Improving a nanobody against a rotifer protein-disulfide reductase

The target is a protein-disulfide reductase from Rotaria sordida, possibly a single domain of the full protein. Its binding site consists mainly of two loops, with neighbouring helices, and mixes charged side chains with hydrophobic patches.

Target sequence: MVMKWSDLLGESLIEVNARRDSNIYRYAPISELDNKVVAIYFAAHWCVPSQNLTPELSTCYTEVQSELQDRFEIVFVSLDEDEKSFNEYFQTMPWKAIPFSDRDRQKNLYEKFKLEGIPTLVVLSADGVLLNPDGCDDIDNKGSDAIRSWSK

Starting nanobody sequence: QVQLVESGGGLVQAGGSLRLSCAASGFIGPGSKEWWYRQAPGKEREWVAAITSSGDVTWYADSVKGRFTISRDNAKNTVYLQMNSLKPEDTAVYYCNVKIYFDLFGYSRYWGQGTQVTVSA

Folding the sequences together gives this model.
């Protein structure tokens, strides 16, 4: 059985809209994940370790974009309790997210990967094979080289 | 302060078996998911297996599925890695790892010092 990103993450994702028009988010079709290693980032604005990791992860992600944008993506899954907190936090992130309104998907993903806390960074191959159940330590120790290693 | 100690490594011929243990001391209460990683000479550390705090769910890297089994005995604060049908490419230092969440402070991640596994052709 071949894993499809749409089964796991839904049909569309959001990202902060670079043009800054009346919509703060661009809706991205799930096909933008085709052939990419995906890191699913579980975090929340209220979580101090998440706040500490997010800037470091953003630096690493940005450093590899010219090299890896066609092979790697991060998808934020928020454990924030309200959409205002989600919006404030996600606007600091340069990657994609599950829409906050899809609360069932957040719950289902958290349960599927049996998370026992946040932040957690679940790393999946382009075929949906689990490469690392928590890549946060790799980011802390290797920085951008962690992303390069996952994206081989 | 949590300490993890791996044991059970050694030299084994291809096709053989080893059982690794990761014994924890200090605060490592229920609810701590554990991982096994390995690092072969000249290669990056890679994930091998994971187990939930309860032991109910396990995950394996594709390279070890069907050959390795992770388990735990929570009464002994010990996680095991049964390695069967060993191959020379399984040669590595094996590390256990735990991430412990503190409600007031976030989390800490702890690594053991590793145990050497060498599989001869």
């Amino acid at each position: 059985m071949v894993m499809k990103w749409s089964d796991l993450l839904g049909e569309s994702l959001i990202e902060v809209n670079a043009r800054r028009d009346s919509n703060i988010y661009r809706y991205a079709p799930i096909s933008e994940l085709d052939n990419k290693v995906v890191a699913i980032y579980f975090a929340a604005h209220w979580c101090v370790p998440s706040q500490n990791l997010t800037p470091e992860l953003s630096t690493c992600y940005t450093e590899v974009q010219s090299e890896l944008q066609d092979r790697f993506e991060i998808v934020f899954v928020s454990l924030d309790e309200d959409e205002k907190s989600f919006n404030e936090y996600f606007q600091t992130m340069p990657w994609k997210a599950i829409p906050f309104s899809d609360r069932d998907r957040q719950k289902n993903l958290y349960e599927k990967f049996k998370l026992e806390g946040i932040p957690t960074l679940v790393v999946l191959s382009a075929d949906g094979v689990l490469l690392n159940p928590d890549g946060c330590d790799d980011i802390d120790n290797k920085g951008s080289d962690a992303i390069r290693s996952w994206s081989k | 302060q949590v300490q993890l100690v791996e044991s059970g490594g050694g030299l084994v011929q291809a096709g053989g078996s080893l059982r690794l243990s990761c014994a924890a001391s200090g605060f490592i209460g229920p609810g701590s998911k554990e991982w096994w990683y390995r690092q072969a000479p000249g290669k990056e550390r890679e994930w091998v297996a994971a187990i939930t705090s309860s032991g109910d769910v396990t995950w394996y890297a594709d390279s070890v599925k069907g050959r390795f089994t992770i388990s735990r005995d929570n009464a002994k604060n010990t996680v095991y890695l049964q390695m069967n049908s060993l191959k020379p490419e399984d040669t590595a230092v094996y590390y256990c790892n735990v991430k412990i969440y503190f409600d007031l402070f976030g989390y800490s991640r702890y690594w053991g010092q590793g145990t050497q596994v060498t599989v001869s052709a």

Residues are numbered sequentially along each chain, without an antibody scheme. At the start, the binder's CDR1 and CDR2 loops meet target K114 and E116, CDR3 reaches from target E116–P119 to the acidic D134 and D137, and framework W47 covers target L130–P133.

All structures and binding outcomes here are computer predictions, not measurements. Each mutant is built on the best design so far and compared with it, and every swap is in the binder.

1. The first mutant combines K33->R in CDR1 with R109->K in CDR3. K33 lies against target E116 and hydrogen-bonds to the backbone of F113 and K114, while R109 forms salt bridges with target D134 and D137. The pair is predicted to be affinity-neutral, so the starting design stays. R33 gains a salt bridge to target E116 but loses the F113 bond, and K109 pairs with target D137 and D140. Both swaps preserve charge, and the gains and losses may cancel.

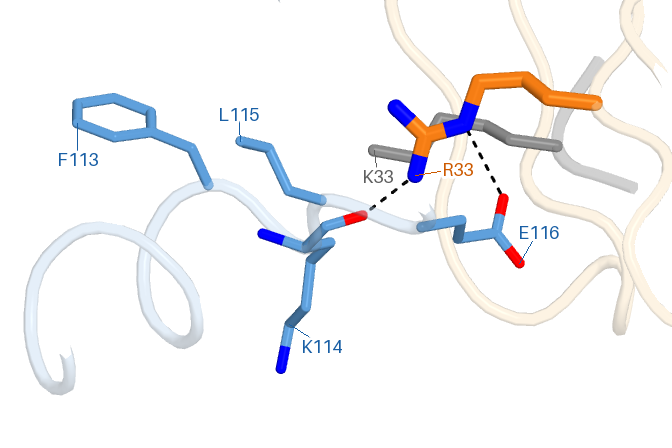
K33->R beside target F113–E116, with the old side chain gray, the new one orange and target residues blue. These views use one predicted model apiece and draw its polar contacts as dashes; the text goes by what most predictions agree on, which may be fewer bonds.

2. Next come S32->D, Y101->F and G106->L. Binder S32 and G106 only graze the target, whereas Y101 in CDR3 rests on target E116–I118 and hydrogen-bonds to that loop's backbone. When you put these swaps in, predicted affinity falls sharply. No reliable pose emerges, so the cause is uncertain, but phenylalanine lacks tyrosine's hydroxyl and aspartate could be repelled by target E116.

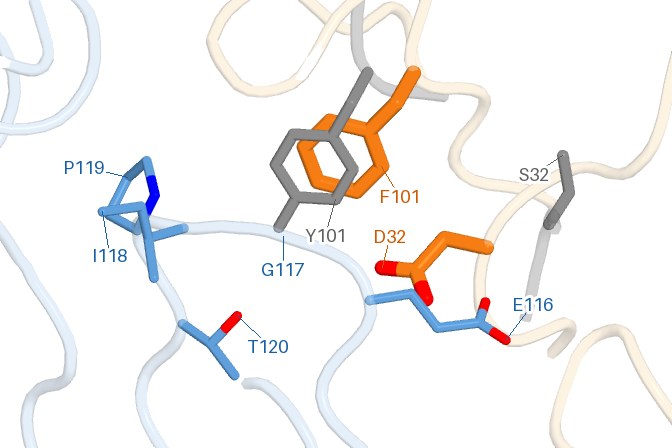
Y101->F and S32->D, with target E116–T120.

3. This mutant joins F105->Y to K33->R and R109->K. F105 brushes target P49, while K33 contacts target F113, K114 and E116, and R109 pairs with target D134 and D137. Predicted engagement remains about steady, and the swaps are not kept. R33 and K109 behave as in mutant 1, and Y105 only skims target W46, C47 and P49, so its extra hydroxyl seems to add little.

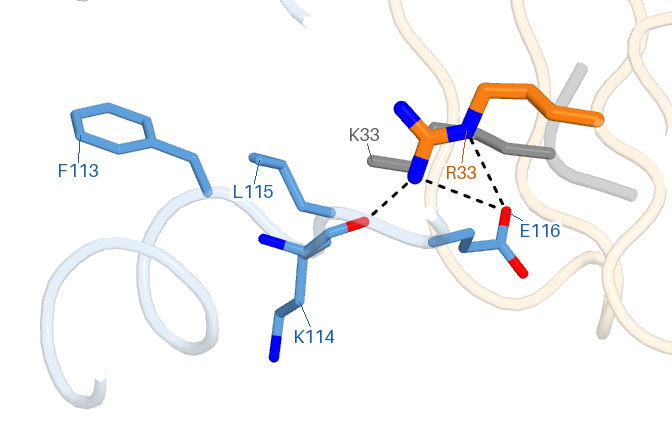
K33->R, with target F113–E116.

4. Here the swaps are S32->P, T52->R and Y101->S. S32 is at the edge of contact, T52 in CDR2 leans on target K114, and Y101 covers target E116–I118. This binder is predicted to be a far weaker hit than the best design so far. Its pose is uncertain, but serine gives up the aromatic surface, and arginine may put a positive charge beside target K114.

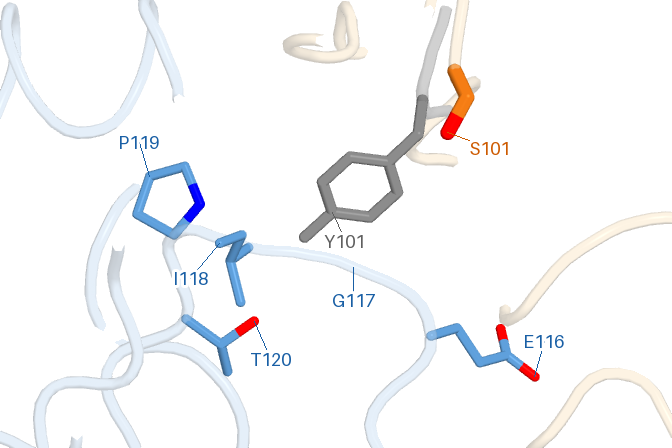
Y101->S, with target E116–T120.

5. Now K33->I, W35->Y and R109->K go in together. K33 hydrogen-bonds to the target backbone, W35 sits on target P133 and D134, and R109 pairs with target D134 and D137. Owing to these swaps, the modelled complex strengthens, and this becomes the best design so far. I33 rests against target E116, Y35 against target D134, and K109 keeps both salt bridges. Binder Y37 gains a hydrogen bond to target D134, although binder S53 loses its bonds to E116. The smaller ring at position 35 may make room for Y37, but no swap is isolated.

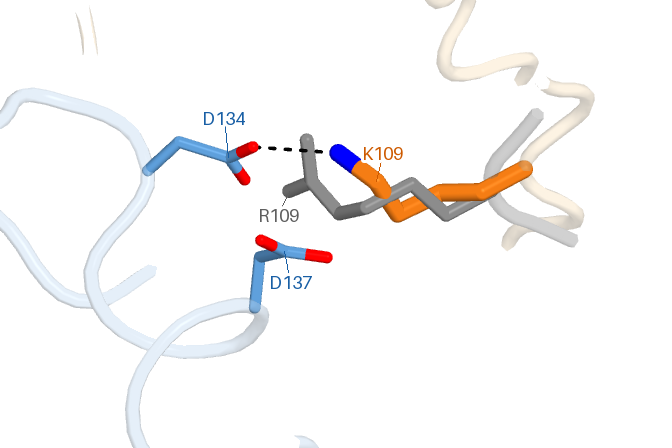
R109->K, with target D134 and D137.

6. The new design receives Y35->A and W59->Y. Y35 contacts target D134, and W59 in CDR2 lies across target K114 and L130. With both swaps present, the binder's hold is expected to loosen greatly. No dependable pose is found, though shrinking two aromatic side chains plausibly removes too much packing surface.

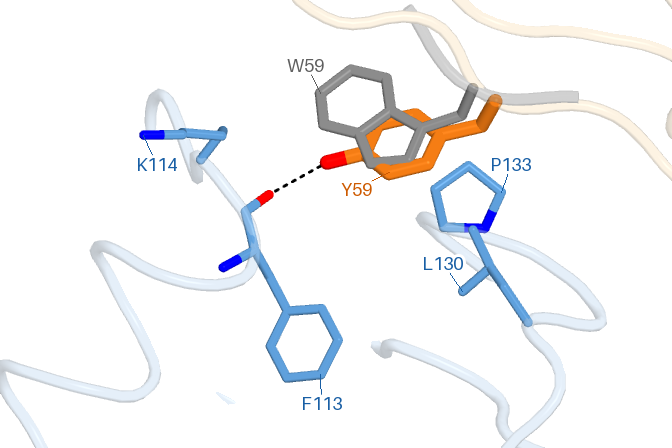
W59->Y, with target F113, K114, L130 and P133.

7. Y35->S, V57->A and Y101->E follow. Y35 touches target D134 and V57 touches target K114, while Y101 covers target E116–I118 and now hydrogen-bonds to P119 and T120. The set is predicted to be strongly affinity-reducing. The binder cannot be placed with confidence, but all three side chains get smaller, and glutamate may sit badly near target E116.

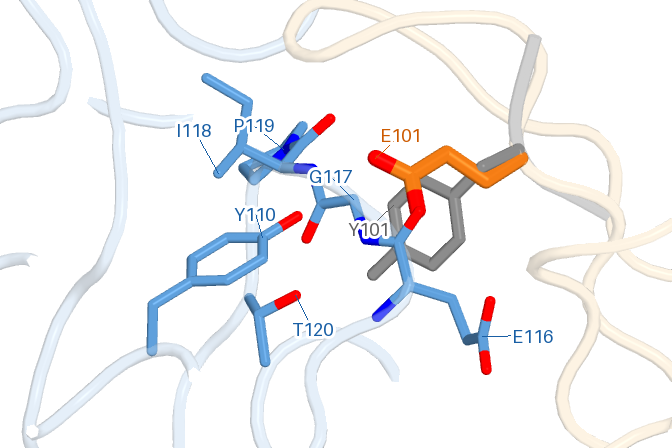
Y101->E laid onto the earlier design's pose, with target Y110 and E116–T120.

8. Two CDR3 residues change, L104->Q and K109->V. L104 shares a backbone hydrogen bond with target I118, and K109 pairs with target D134 and D137. When you make these swaps, computed affinity drops steeply. There is no trustworthy pose to inspect. Valine cannot form salt bridges, which is one likely cost, though glutamine may contribute too.

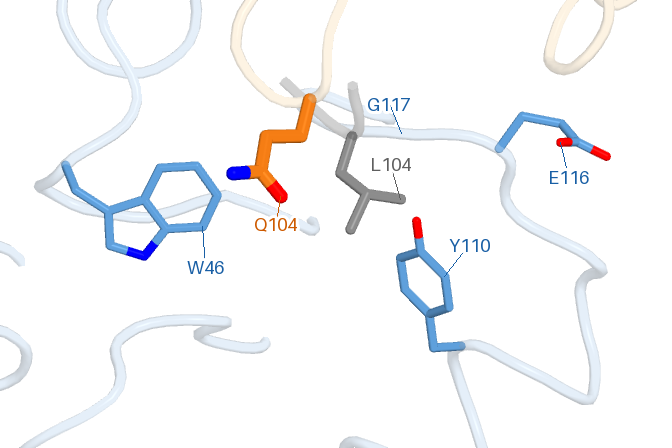
L104->Q, with target W46, Y110, E116 and G117.

9. This mutant carries Y101->W and G106->F. Y101 lies along the target's E116–T120 stretch, and G106 bonds backbone to backbone with target I118. Predicted engagement fades markedly, with no settled pose. The larger rings may crowd the site, or CDR3 may need the backbone freedom of glycine.

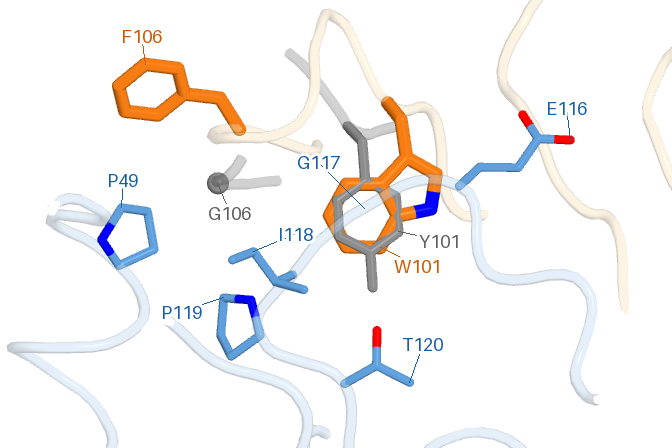
Y101->W and G106->F, with target P49 and E116–T120.

10. The next pair is I33->R and V57->T. I33 rests against target E116, and V57 against target K114. This binder is predicted to be a far stronger hit, and both swaps are carried forward. R33 keeps the packing and adds a salt bridge to target E116 and a hydrogen bond to the K114 backbone, while T57 touches what valine did. Binder S53 bonds to target E116 again, Y35 reaches target P133, and Y37 switches to target N132.

Charge pairing by arginine is a plausible cause. Yet mutant 1 also has R33 and shows no gain. It differs from this design only at positions 35 and 57, suggesting that Y35, T57 or both matter as well.

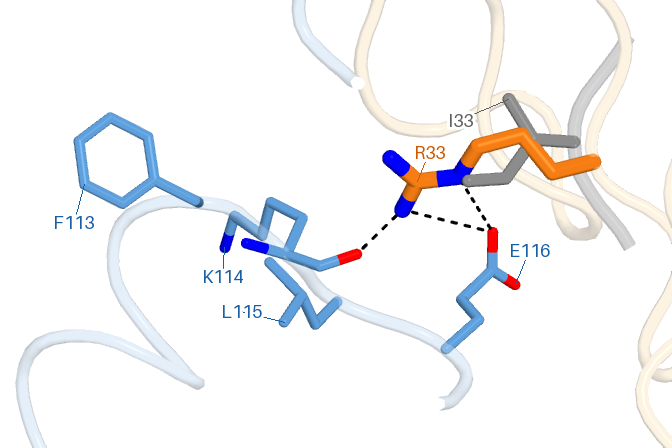
I33->R, with target F113–E116.

11. S53->Q is now paired with Y101->F. S53 hydrogen-bonds to target E116, and Y101 rests on target E116 and G117. Owing to these swaps, the modelled complex weakens greatly. F101 keeps the ring's packing, but Q53 makes no lasting contact. Losing serine's bonds is the visible explanation, although the missing tyrosine hydroxyl could also count.

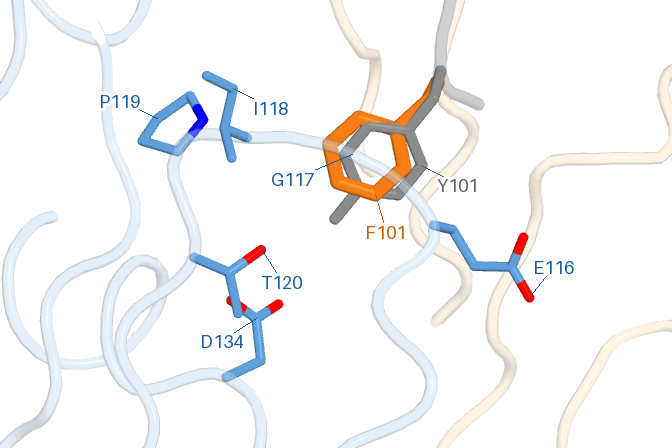
Y101->F, with target E116–T120 and D134.

12. R33->K and Y101->G both alter residues that touch target E116, R33 through a salt bridge and packing, Y101 through packing alone. With these present, the binder's hold is expected to slacken severely. K33 keeps the bond to the target K114 backbone but lacks the salt bridge, and G101 has no stable contact. The binder probably loses grip on this loop at both positions.

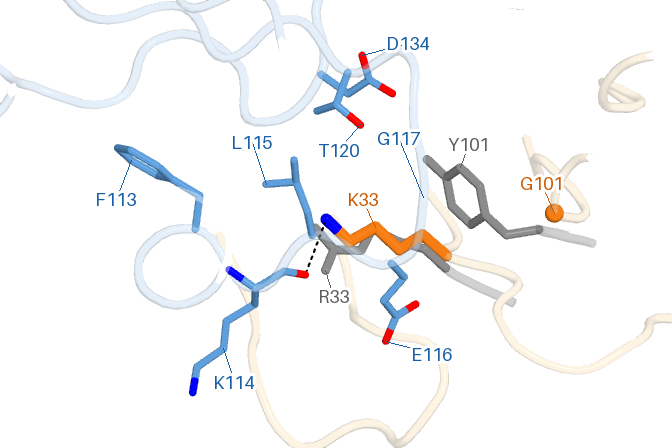
R33->K and Y101->G, with target F113–G117, T120 and D134.

13. Next are Y35->W and L104->P. Y35 sits on target P133 and D134, and L104 now lies against target W46. The pair is predicted to be strongly affinity-reducing. P104 still touches target W46, but W35 keeps only target D134, and binder Y37 loses its bond to target N132. This fits the idea that tryptophan hinders Y37, though proline may also distort CDR3.

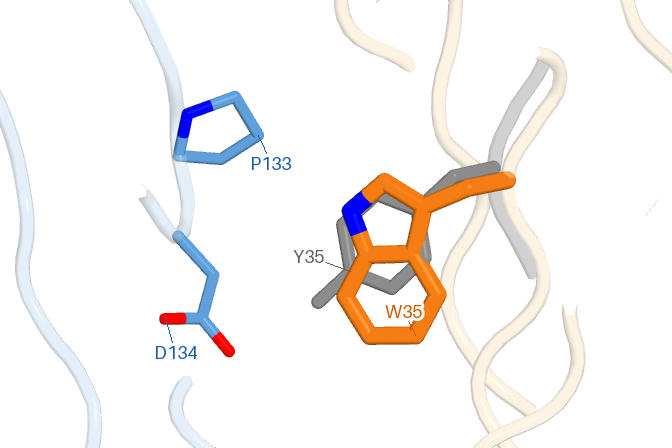
Y35->W, with target P133 and D134.

14. This mutant has T52->P and Y101->R. T52 grazes target K114 and E116, and Y101 covers target E116 and G117. When you introduce both, predicted affinity falls a long way, and no reliable pose remains to explain it. Proline could bend CDR2 next to binder S53, and arginine may be a poor substitute for a ring.

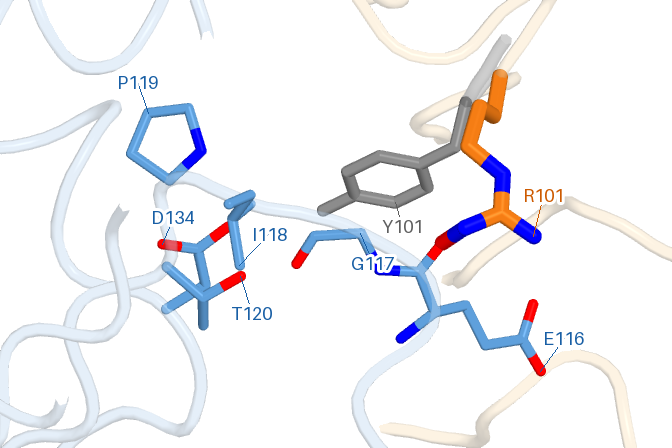
Y101->R, with target E116–T120 and D134.

15. P30->S and S32->A change two CDR1 residues that have no consistent contact with the target. Predicted engagement intensifies, making this the best design so far. Neither new residue makes steady contact either, and the only gain is framework R45 settling against target N141. The contacts do not clearly explain the result, though a change in loop shape or flexibility is possible.

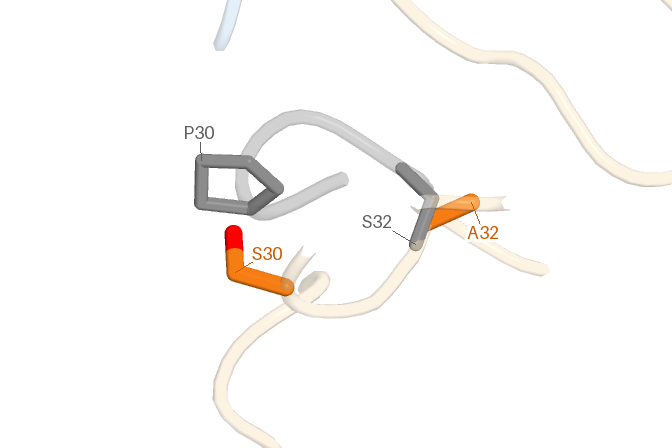
P30->S and S32->A, with no target residue near enough to be drawn.

16. On that design come T52->W and Y101->F. T52 lightly touches target K114 and E116, and Y101 rests on target E116 and G117. This binder is predicted to be a much weaker hit, and its placement is uncertain. Tryptophan may be too bulky here, and the loss of the hydroxyl at position 101 again cannot be judged separately.

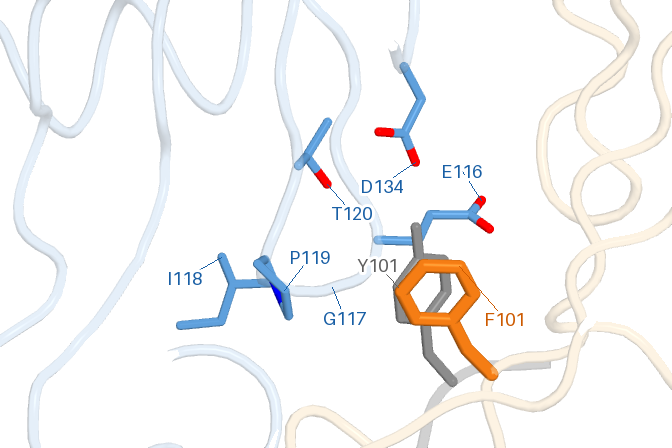
Y101->F, with target E116–T120 and D134.

17. R33->H is combined with Y101->K. R33 bonds to the target K114 backbone and pairs with target E116, while Y101 lies on target E116 and G117. Owing to these swaps, the modelled complex weakens drastically, leaving no convincing pose. Histidine is shorter and mostly uncharged, so it probably cannot replace the salt bridge, and lysine lacks tyrosine's flat surface.

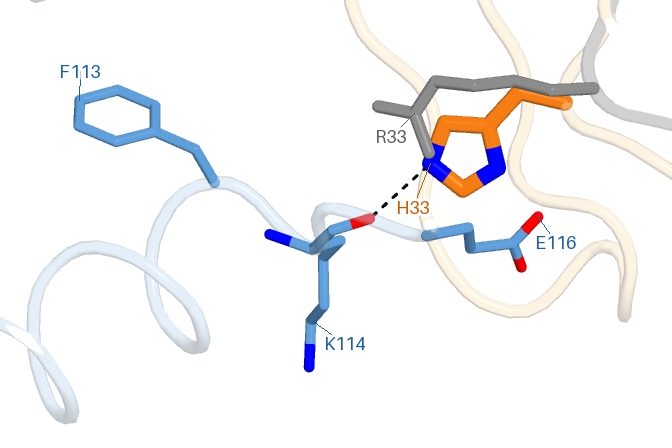
R33->H, with target F113, K114 and E116.

The best design overall is mutant 15, which is predicted to bind far better than the start. It accumulates the swaps of mutants 5, 10 and 15, amounting to P30->S, S32->A, K33->R, W35->Y, V57->T and R109->K.

Final nanobody sequence: QVQLVESGGGLVQAGGSLRLSCAASGFIGSGAREYWYRQAPGKEREWVAAITSSGDTTWYADSVKGRFTISRDNAKNTVYLQMNSLKPEDTAVYYCNVKIYFDLFGYSKYWGQGTQVTVSA

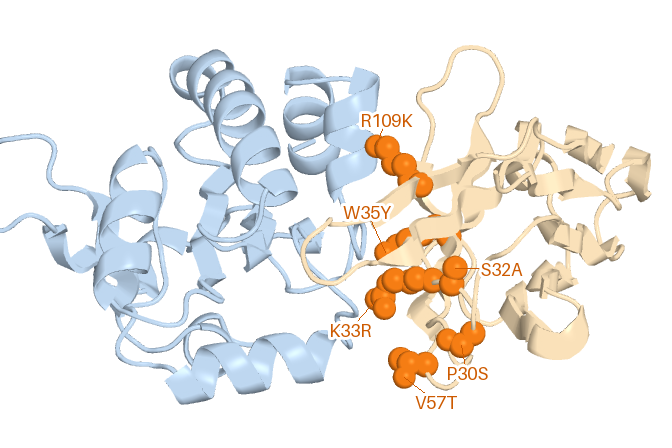
The whole final complex, with the target pale blue, the binder pale orange and side chains that differ from the start as orange spheres.

Along the target's K114–G117 loop, the predictions favor arginine at binder position 33 to pair with target E116, a small hydrogen-bonding serine at 53, and tyrosine at 101, with binder T57 and W59 against target K114. Over target L130–D134 they favor aromatic side chains: binder W47, W59, Y35 and Y37, the last bonding to target N132. The target's acidic D134, D137 and D140 suit positive charges, supplied by binder K99 and K109. Binder E44 pairs with target K142, and binder Y107 and W111 cover target P119 and D137 respectively. The framework residues, K99 and Y107 are never varied, so their roles rest on modelled contacts alone.

The predictions also favor serine and alanine at binder positions 30 and 32, outside direct contact. They disfavor mutants that remove the charge at 109, put a very small residue at 35, place a large residue or proline at 52, or replace L104 or G106. Every mutant that replaces Y101 is predicted to bind far worse. All of these swaps come with others, so the warnings apply most firmly to the combinations tried.